# Antibody side chains at the surface of a YcfA-like protein

The target is a YcfA-like protein, a small fold of helices and strands. Its partner here is an antibody Fv, made of heavy-chain and light-chain variable domains.

Target sequence: MGAGFYDKVIEILLLYGCNFERQGKGSHEIWYSPITDRKFPVAVTIESRHTANGIFKQAGIDEKI

Starting antibody: VH: QVQLVQSGAEVKKPGASVKVSCKGSGYDFIRGRIHWVRQAPGQRLEWIGEIAPKIGNPKYNQKFKGRVTLTVDISASTAYMELSSLRSEDTAVYYCARGRFSGGITVDIWGQGTLVTVSS VL: DVVMTQSPLSLPVTPGEPASISCRSSQSFVGRYRSWSLNWYLQKPGQSPQLLIYGVSNRFSGVPDRFSGSGSGTDFTLKISRVEAEDVGVYYCMQLFQPPGTFGQGTKVEIK

Backbone model:
Amino acid sequence: MGAGFYDKVIEILLLYGCNFERQGKGSHEIWYSPITDRKFPVAVTIESRHTANGIFKQAGIDEKI
Amino acid sequence: QVQLVQSGAEVKKPGASVKVSCKGSGYDFIRGRIHWVRQAPGQRLEWIGEIAPKIGNPKYNQKFKGRVTLTVDISASTAYMELSSLRSEDTAVYYCARGRFSGGITVDIWGQGTLVTVSS
Amino acid sequence: DVVMTQSPLSLPVTPGEPASISCRSSQSFVGRYRSWSLNWYLQKPGQSPQLLIYGVSNRFSGVPDRFSGSGSGTDFTLKISRVEAEDVGVYYCMQLFQPPGTFGQGTKVEIK
Repeated sequence: MGAGFYDKVIEILLLYGCNFERQGKGSHEIWYSPITDRKFPVAVTIESRHTANGIFKQAGIDEKI
Repeated sequence: QVQLVQSGAEVKKPGASVKVSCKGSGYDFIRGRIHWVRQAPGQRLEWIGEIAPKIGNPKYNQKFKGRVTLTVDISASTAYMELSSLRSEDTAVYYCARGRFSGGITVDIWGQGTLVTVSS
Repeated sequence: DVVMTQSPLSLPVTPGEPASISCRSSQSFVGRYRSWSLNWYLQKPGQSPQLLIYGVSNRFSGVPDRFSGSGSGTDFTLKISRVEAEDVGVYYCMQLFQPPGTFGQGTKVEIK
């Protein structure tokens, strides 16, 4: 099992000026993107690159891992 | 080595503005947020705001009510903090610090501090 | 704003003895992002703050192993297993998960 992608996702979100907004329901956090001016969910367990890259797309970030 | 070097001490009168610079070296400046923190004599550390150089978007402590402006000049690897409408209670040492994420959210490298004295 | 409250505010210590500093938060750090956003700093006399502990319990590079951090939820602790003369200064806890970032009042550790 890989180490998961949460830490790398957060690093990239922070690089692009996103910030934590609040704890969401279940195991999700709510983040804000200044690029889209929207809030978006981030799961605290991220085990696939597809999930990580989907989060970047929601944030308006043109990165893939 | 990673360093943040700040501009020198300033003496200002009430109502003036001050602009403190913070030059980063020894790391990829665009990849680290820059935080600004101040400390009045005998007081705790107080967070002023932060800026993400890659996007240039600042975030501010509302306590300063629009008196603070954070900017970056990526080509000079330099961040700036401007504080306007200075008051005597703004007398403090102003620090810049590099934000980092590596298994935790923190600021890890601090500038040497810039004393700003506001007196008539 | 998240209020960080330290105890004690003054801590005179005999060299070689342990020291313990408490930090309490007005809001819970439960959650993956929040649980990693509690940091400890030392400000030695006349110096800039320096990072000791990040993410509750991780020692920063070059920090001696006599320093350790622990805690969860709203209650956090910094321990120094055997205080040395070079450890004097003011210790701060800090949260950075929610703007504005906020520091505790500081704990002044000094040799008695």

The site on the target includes a helical face (Y6, D7, I10, E11, L14, L15 and Y16), neighbouring strands (N19, F20, Q23, E29 and W31) and loop residues A3, G17, C18, P34, I35 and V44. Numbering runs sequentially along each chain and follows no antibody scheme. All structures and binding changes described here are computational predictions, not experimental observations.

Each variant is made from the current lead, the best design so far, and compared with it.

## CDR-L1 and CDR-H2 around the target's strands

The first variant carries the light-chain swap R34G, in CDR-L1, where the arginine lies against target F20. Predicted affinity increases, and this variant becomes the current lead. Glycine makes no lasting contact, but light-chain W36 now hydrogen-bonds to target D7 and touches E11, while the backbone of light-chain R32 bonds to target E29. Heavy-chain R31 loses both a salt bridge to target E11 and an unfavourable approach to K8. Glycine may let the loop settle differently.

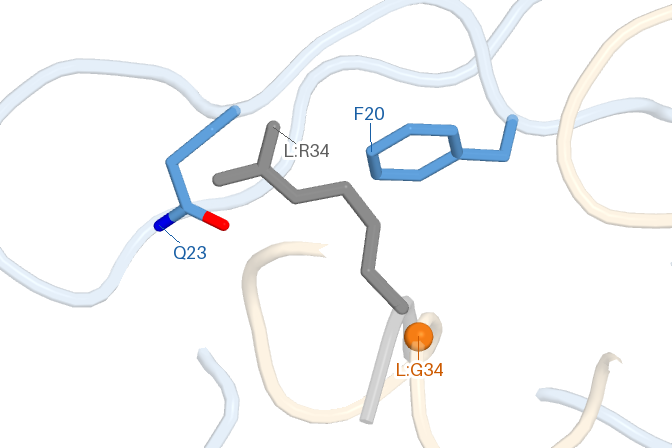
Light-chain R34G beside target F20 and Q23, with the old side chain gray, the new one orange and target residues blue. These views use one predicted model apiece and draw its polar contacts as dashes; some don't hold up in repeat predictions, and the text doesn't count them.

Heavy-chain K59Q/G103K alters two loops. K59, in CDR-H2, hydrogen-bonds to the backbone of target G17 and rests on N19; the backbone of G103, in CDR-H3, bonds to target E11. Computed binding is about the same, so the lead stays. Both new side chains only graze the target, and light-chain W36 loses its bond to target D7. The lost hydrogen bonds appear dispensable, perhaps because water can replace them.

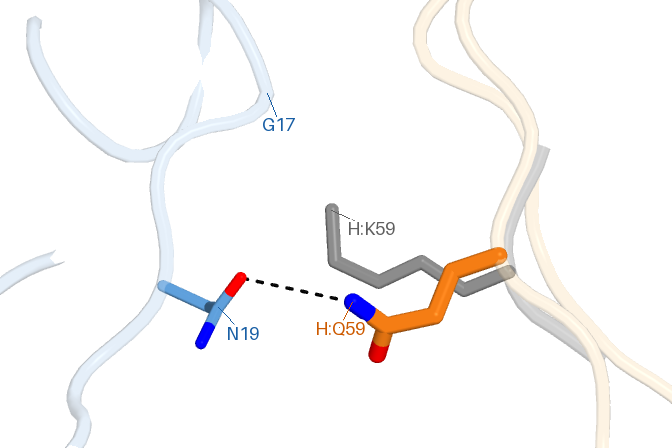
Heavy-chain K59Q with target G17 and N19.

Light-chain Y33S replaces a CDR-L1 ring that contacts target I10, F20 and W31, at a position whose backbone bonds to target Y6 and E29. The swap is predicted to be tolerated, without displacing the lead. Serine hydrogen-bonds to Y6 and E29 and still touches F20, while heavy-chain F101 gains contact with target D7 and I10. These interactions may offset the missing ring.

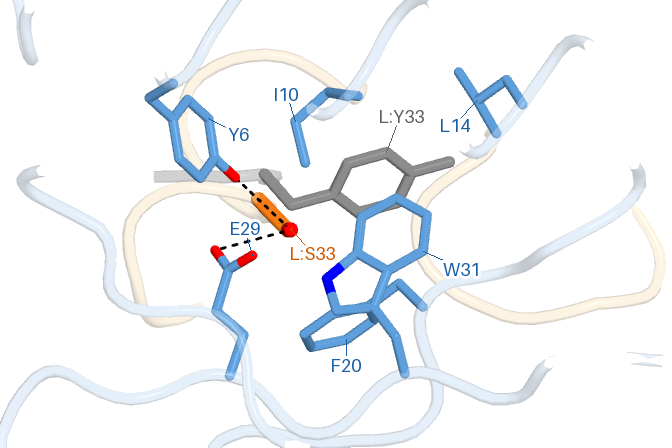
Light-chain Y33S among target Y6, I10, L14, F20, E29 and W31.

In CDR-H2, heavy-chain N57L changes the residue lying against target P34. The modelled interface is of similar quality, and the swap is not kept. Leucine meets the same proline, with gains and losses elsewhere, which suggests that extra hydrophobicity earns little here.

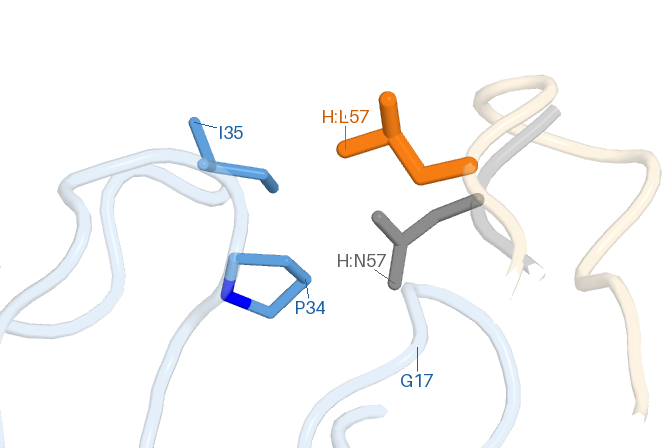
Heavy-chain N57L near target G17, P34 and I35.

Heavy-chain K59Y puts an aromatic ring where lysine contacts target G17 and N19. Predicted affinity holds level, leaving the lead unchanged. Tyrosine preserves both contacts and adds a hydrogen bond to N19, as does heavy-chain R33. Polar groups must shed water to pair with each other, which may be why the extra bonds bring no clear gain.

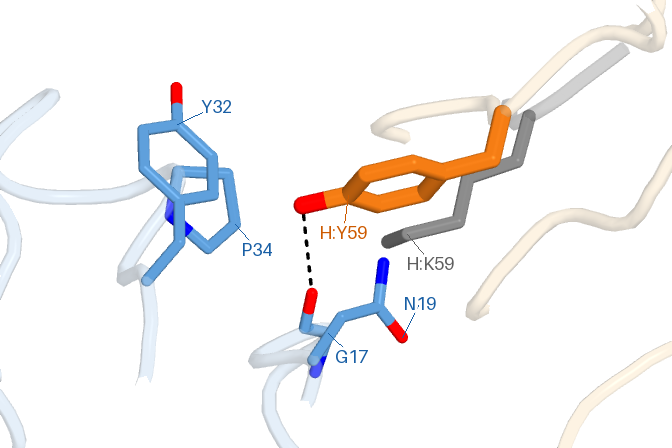
Heavy-chain K59Y with target G17, N19, Y32 and P34.

## CDR-H1 and the light-chain loops

The next variant combines heavy-chain I30W with light-chain V30N. The isoleucine, in CDR-H1, just brushes target L15, and the valine, in CDR-L1, sits against target Q23. By the model, the variant is about as likely to bind as the lead, and it is set aside. Tryptophan still only brushes L15, and asparagine scarcely reaches Q23. Both positions seem peripheral, although opposing effects could be cancelling.

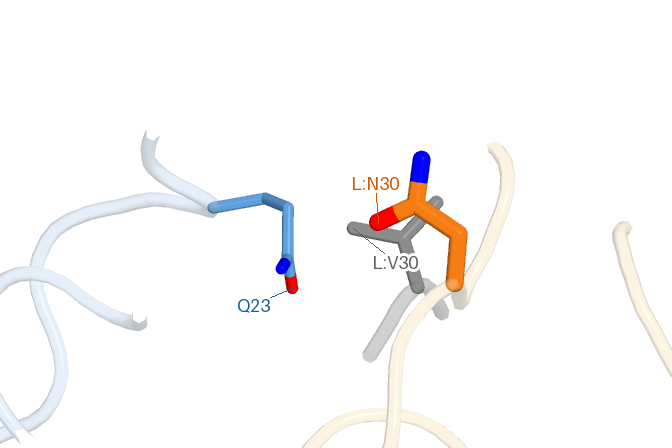
Light-chain V30N beside target Q23.

Heavy-chain R33F exchanges a CDR-H1 arginine that hydrogen-bonds to the backbone of target L14 and C18 and covers G17. Computed binding hardly moves, and the lead keeps its arginine. Phenylalanine lies against target L14 and L15, while heavy-chain K54 leaves target L15 and Y16 for a salt bridge with E63. Nonpolar contact with the leucines plausibly compensates for the lost hydrogen bonds.

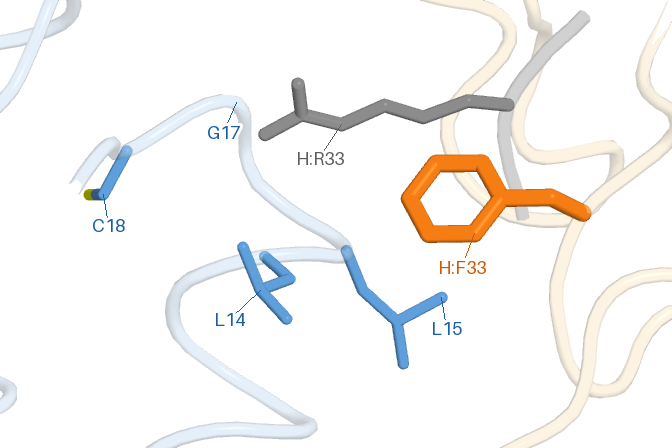
Heavy-chain R33F with target L14, L15, G17 and C18.

Light-chain G101L adds a side chain in CDR-L3, where the glycine has no persistent contact with the target. The modelled interface improves, making light-chain R34G/G101L the current lead. Leucine has no persistent contact either. Elsewhere, heavy-chain F101 gains target D7 and I10, and light-chain W36 gains target Y6, while some CDR-L1 backbone bonds and the contact of heavy-chain I105 with target L14 disappear. The benefit is presumably indirect, perhaps through loop shape or the fit between the variable domains.

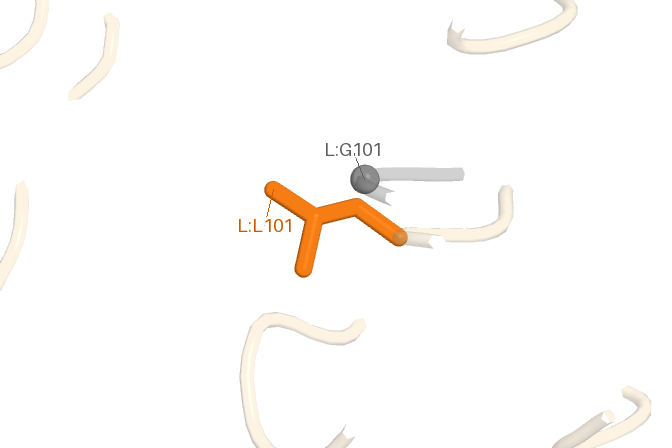
Light-chain G101L, with no target residue near enough to be drawn.

## CDR-H3 and the loops flanking it

Heavy-chain F101G removes a CDR-H3 ring that lies across target D7, I10, E11 and L14. Predicted affinity decreases sharply, and the swap is discarded. Glycine holds none of these contacts, and heavy-chain R33 and K54 also lose some of theirs. The ring probably covers a nonpolar patch on the helix and steadies the neighbouring loops, although added backbone flexibility could contribute to the loss.

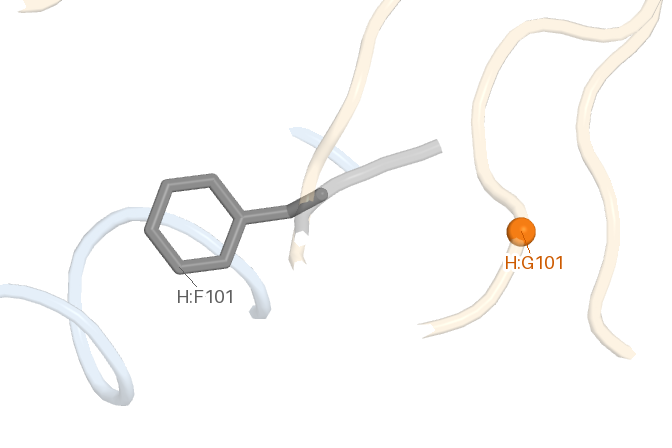
Heavy-chain F101G, with the old binder laid onto the new pose and no target residue near enough to be drawn.

Heavy-chain I55D comes paired with light-chain R32F. The isoleucine, in CDR-H2, contacts target Y16 and P34. The arginine, in CDR-L1, lies along target Y6 and V44, forms a salt bridge with D7 and bonds to the V44 backbone. This pair is predicted to be severely damaging, so the lead stands. The model cannot place the antibody reliably, leaving no new contacts to interpret. A charge in a nonpolar setting could be responsible, as could the loss of arginine's polar interactions; this variant cannot separate them.

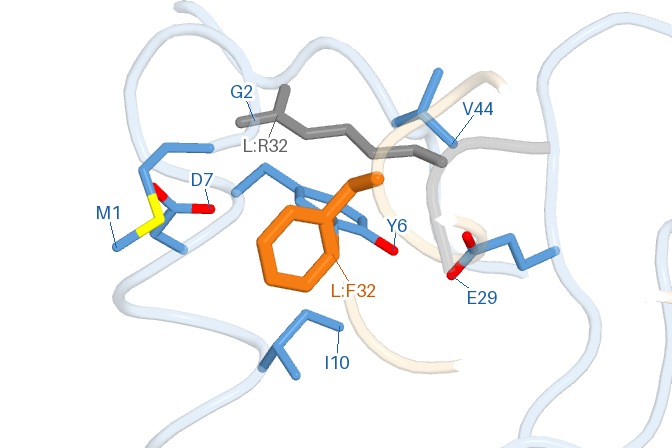
Light-chain R32F with target residues including Y6, D7, I10, E29 and V44.

Another pairing joins heavy-chain N57Y to light-chain Y33F. In the current lead, the asparagine touches target P34, while the tyrosine meets target F20 and W31 and bonds through its backbone to E29. Computed binding stays level, and neither swap is carried forward. The new residues reproduce all these contacts. The hydroxyl of light-chain Y33 therefore seems unnecessary, and target P34 appears to accept varied partners.

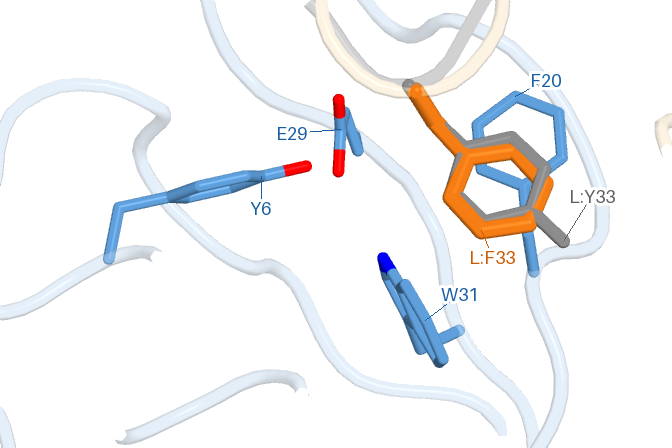
Light-chain Y33F among target Y6, F20, E29 and W31.

## The heavy chain along the helix and adjoining strand

Heavy-chain K54L replaces a CDR-H2 lysine resting on target L15 and Y16. The swap is predicted to be neutral and is not retained. Leucine touches the same residues, and light-chain R32 picks up target A3. Lysine probably serves here through its hydrocarbon stem, which leucine can imitate.

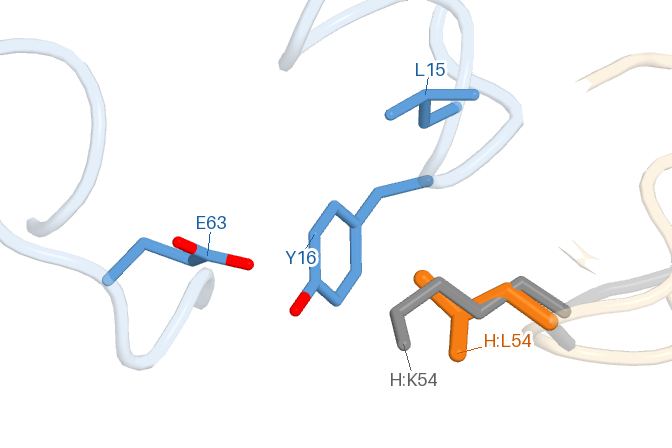
Heavy-chain K54L with target L15, Y16 and E63.

In CDR-H1, heavy-chain R31L alters an arginine that only skims target L15 in the current lead. There is no clear change in predicted affinity, and the lead remains. Leucine makes fuller contact with L15, but this spot may be too exposed for that to matter.

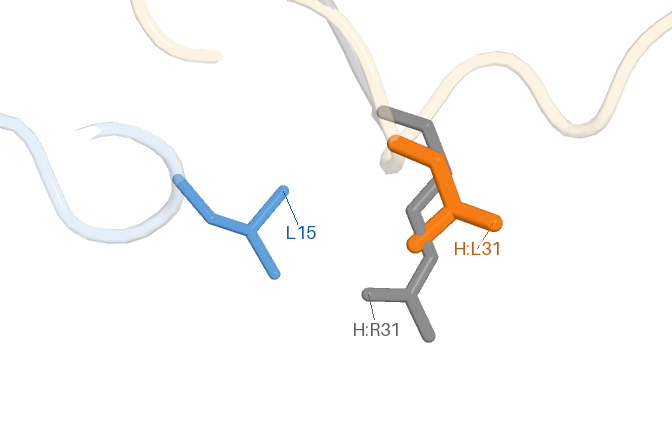
Heavy-chain R31L beside target L15.

Heavy-chain K59S shortens the side chain lying on target N19. The modelled interface neither improves nor deteriorates appreciably, so lysine stays. Serine hardly reaches N19, which gains a hydrogen bond from heavy-chain R33. Taken with the glutamine and tyrosine variants, this suggests that the position demands no particular size or charge.

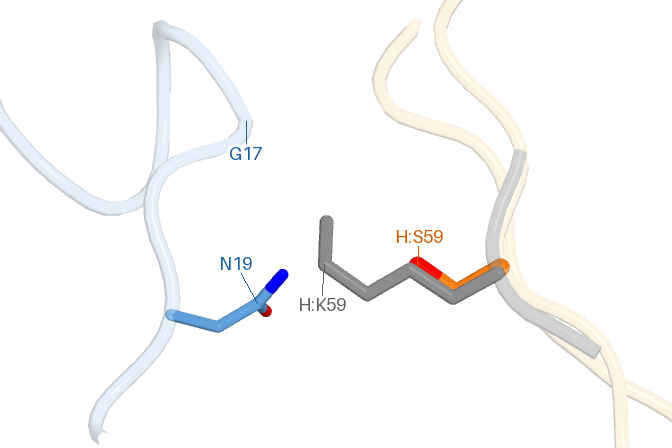
Heavy-chain K59S with target G17 and N19.

Heavy-chain K54V/F101K changes both the lysine on target L15 and Y16 and the ring spanning target D7, I10, E11 and L14. By the model, this variant is far less likely to bind, and it is dropped. Valine retains only Y16, and the new lysine merely grazes E11, forming no salt bridge despite the nearby acids. Loss of the ring is the likelier cause, given the F101G result, but valine's share is not isolated.

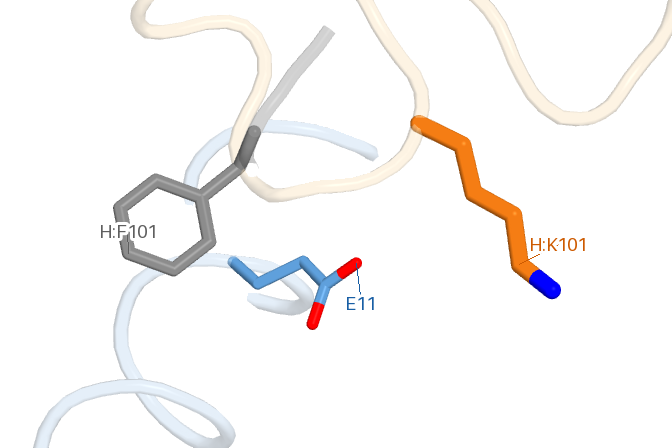
Heavy-chain F101K near target E11, with the old binder laid onto the new pose.

Heavy-chain R31Y introduces a ring where arginine makes glancing contact with target L15. Computed binding is essentially unchanged, as is the lead. Tyrosine settles against L15 much as leucine does, again suggesting that closer contact here is worth little.

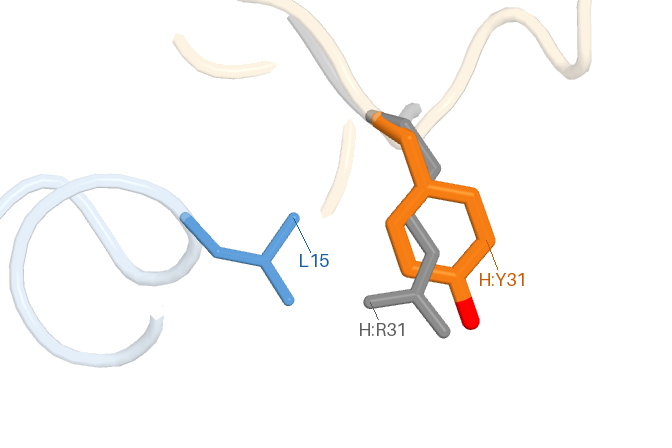
Heavy-chain R31Y beside target L15.

Heavy-chain F101N substitutes a small amide for the ring on target D7, I10, E11 and L14. Computed binding goes down, and phenylalanine is kept. Asparagine still reaches E11 and L14 but gives up D7 and I10, and heavy-chain R33 and K59 lose contacts too. Partial coverage of the helix may explain why the penalty is smaller than with glycine.

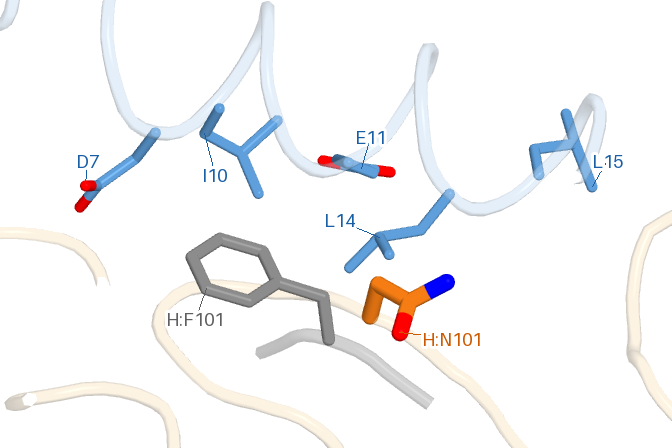
Heavy-chain F101N with target D7, I10, E11, L14 and L15.

## CDR-L1 and CDR-L3

Light-chain G34R/P99S returns arginine to CDR-L1 and replaces a proline in CDR-L3. Neither outgoing residue holds a stable contact with the target. Predicted affinity increases, and both swaps enter the current lead. Arginine again lies against target F20, while serine makes no lasting contact. Light-chain Y33 gains target I10, but light-chain V30 and Q98 lose their contacts with target Q23 and E21, respectively. Since removing this arginine is favourable in the starting design, its value may depend on the altered CDR-L3, or serine may supply the gain. Neither swap can be credited alone.

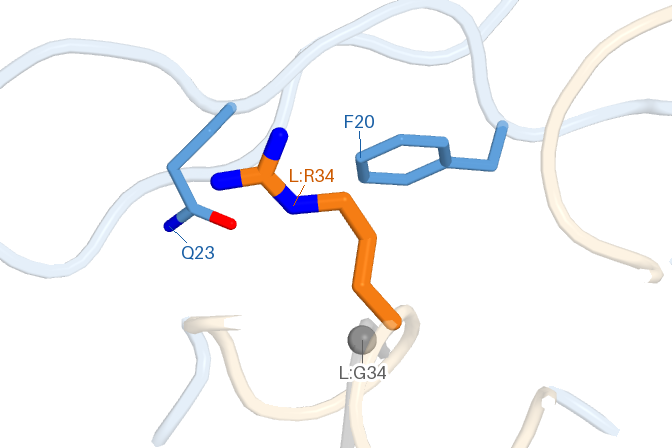
Light-chain G34R beside target F20 and Q23.

## The whole interface

This last variant is the best overall, with a confidently modelled interface and a large increase in predicted affinity over the start. It differs from the starting antibody only by light-chain P99S/G101L. Neither residue steadily touches the target, so direct contacts do not explain their advantage.

Final antibody: VH: QVQLVQSGAEVKKPGASVKVSCKGSGYDFIRGRIHWVRQAPGQRLEWIGEIAPKIGNPKYNQKFKGRVTLTVDISASTAYMELSSLRSEDTAVYYCARGRFSGGITVDIWGQGTLVTVSS VL: DVVMTQSPLSLPVTPGEPASISCRSSQSFVGRYRSWSLNWYLQKPGQSPQLLIYGVSNRFSGVPDRFSGSGSGTDFTLKISRVEAEDVGVYYCMQLFQSPLTFGQGTKVEIK

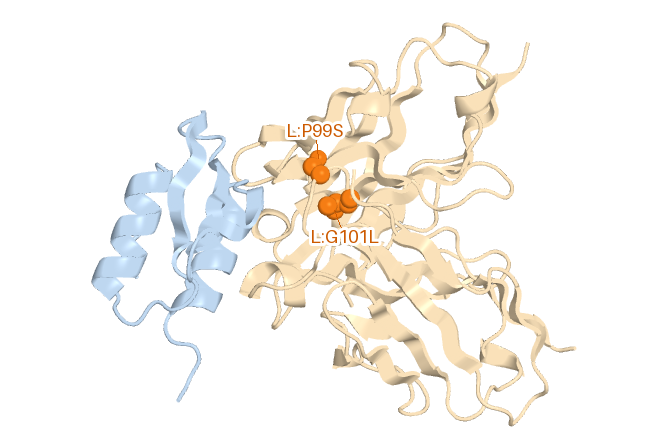
The final complex, with the target pale blue, the antibody pale orange and the side chains that differ from the start as orange spheres.

Against this target, the predictions favor a large nonpolar side chain at heavy-chain 101, where phenylalanine covers the helix at target D7, I10, E11 and L14. They also favor keeping light-chain R32, paired with target D7 and the V44 backbone, and the hydrophobic heavy-chain I55 against target Y16, although these two are tested only together. In CDR-L3, they prefer leucine to glycine at light-chain 101, and favor light-chain S99 in combination with R34.

The surrounding positions allow more choice. Light-chain 33 accepts a ring or serine beside target F20, and heavy-chain 33 accepts arginine or phenylalanine beside target L14. Heavy-chain 31, 54, 57 and 59 tolerate other side chains, but added hydrophobicity or hydrogen bonds there bring no predicted gain. The changes to avoid, by the model, are a small, polar or charged residue at heavy-chain 101, and an acid at heavy-chain 55 combined with the loss of light-chain R32.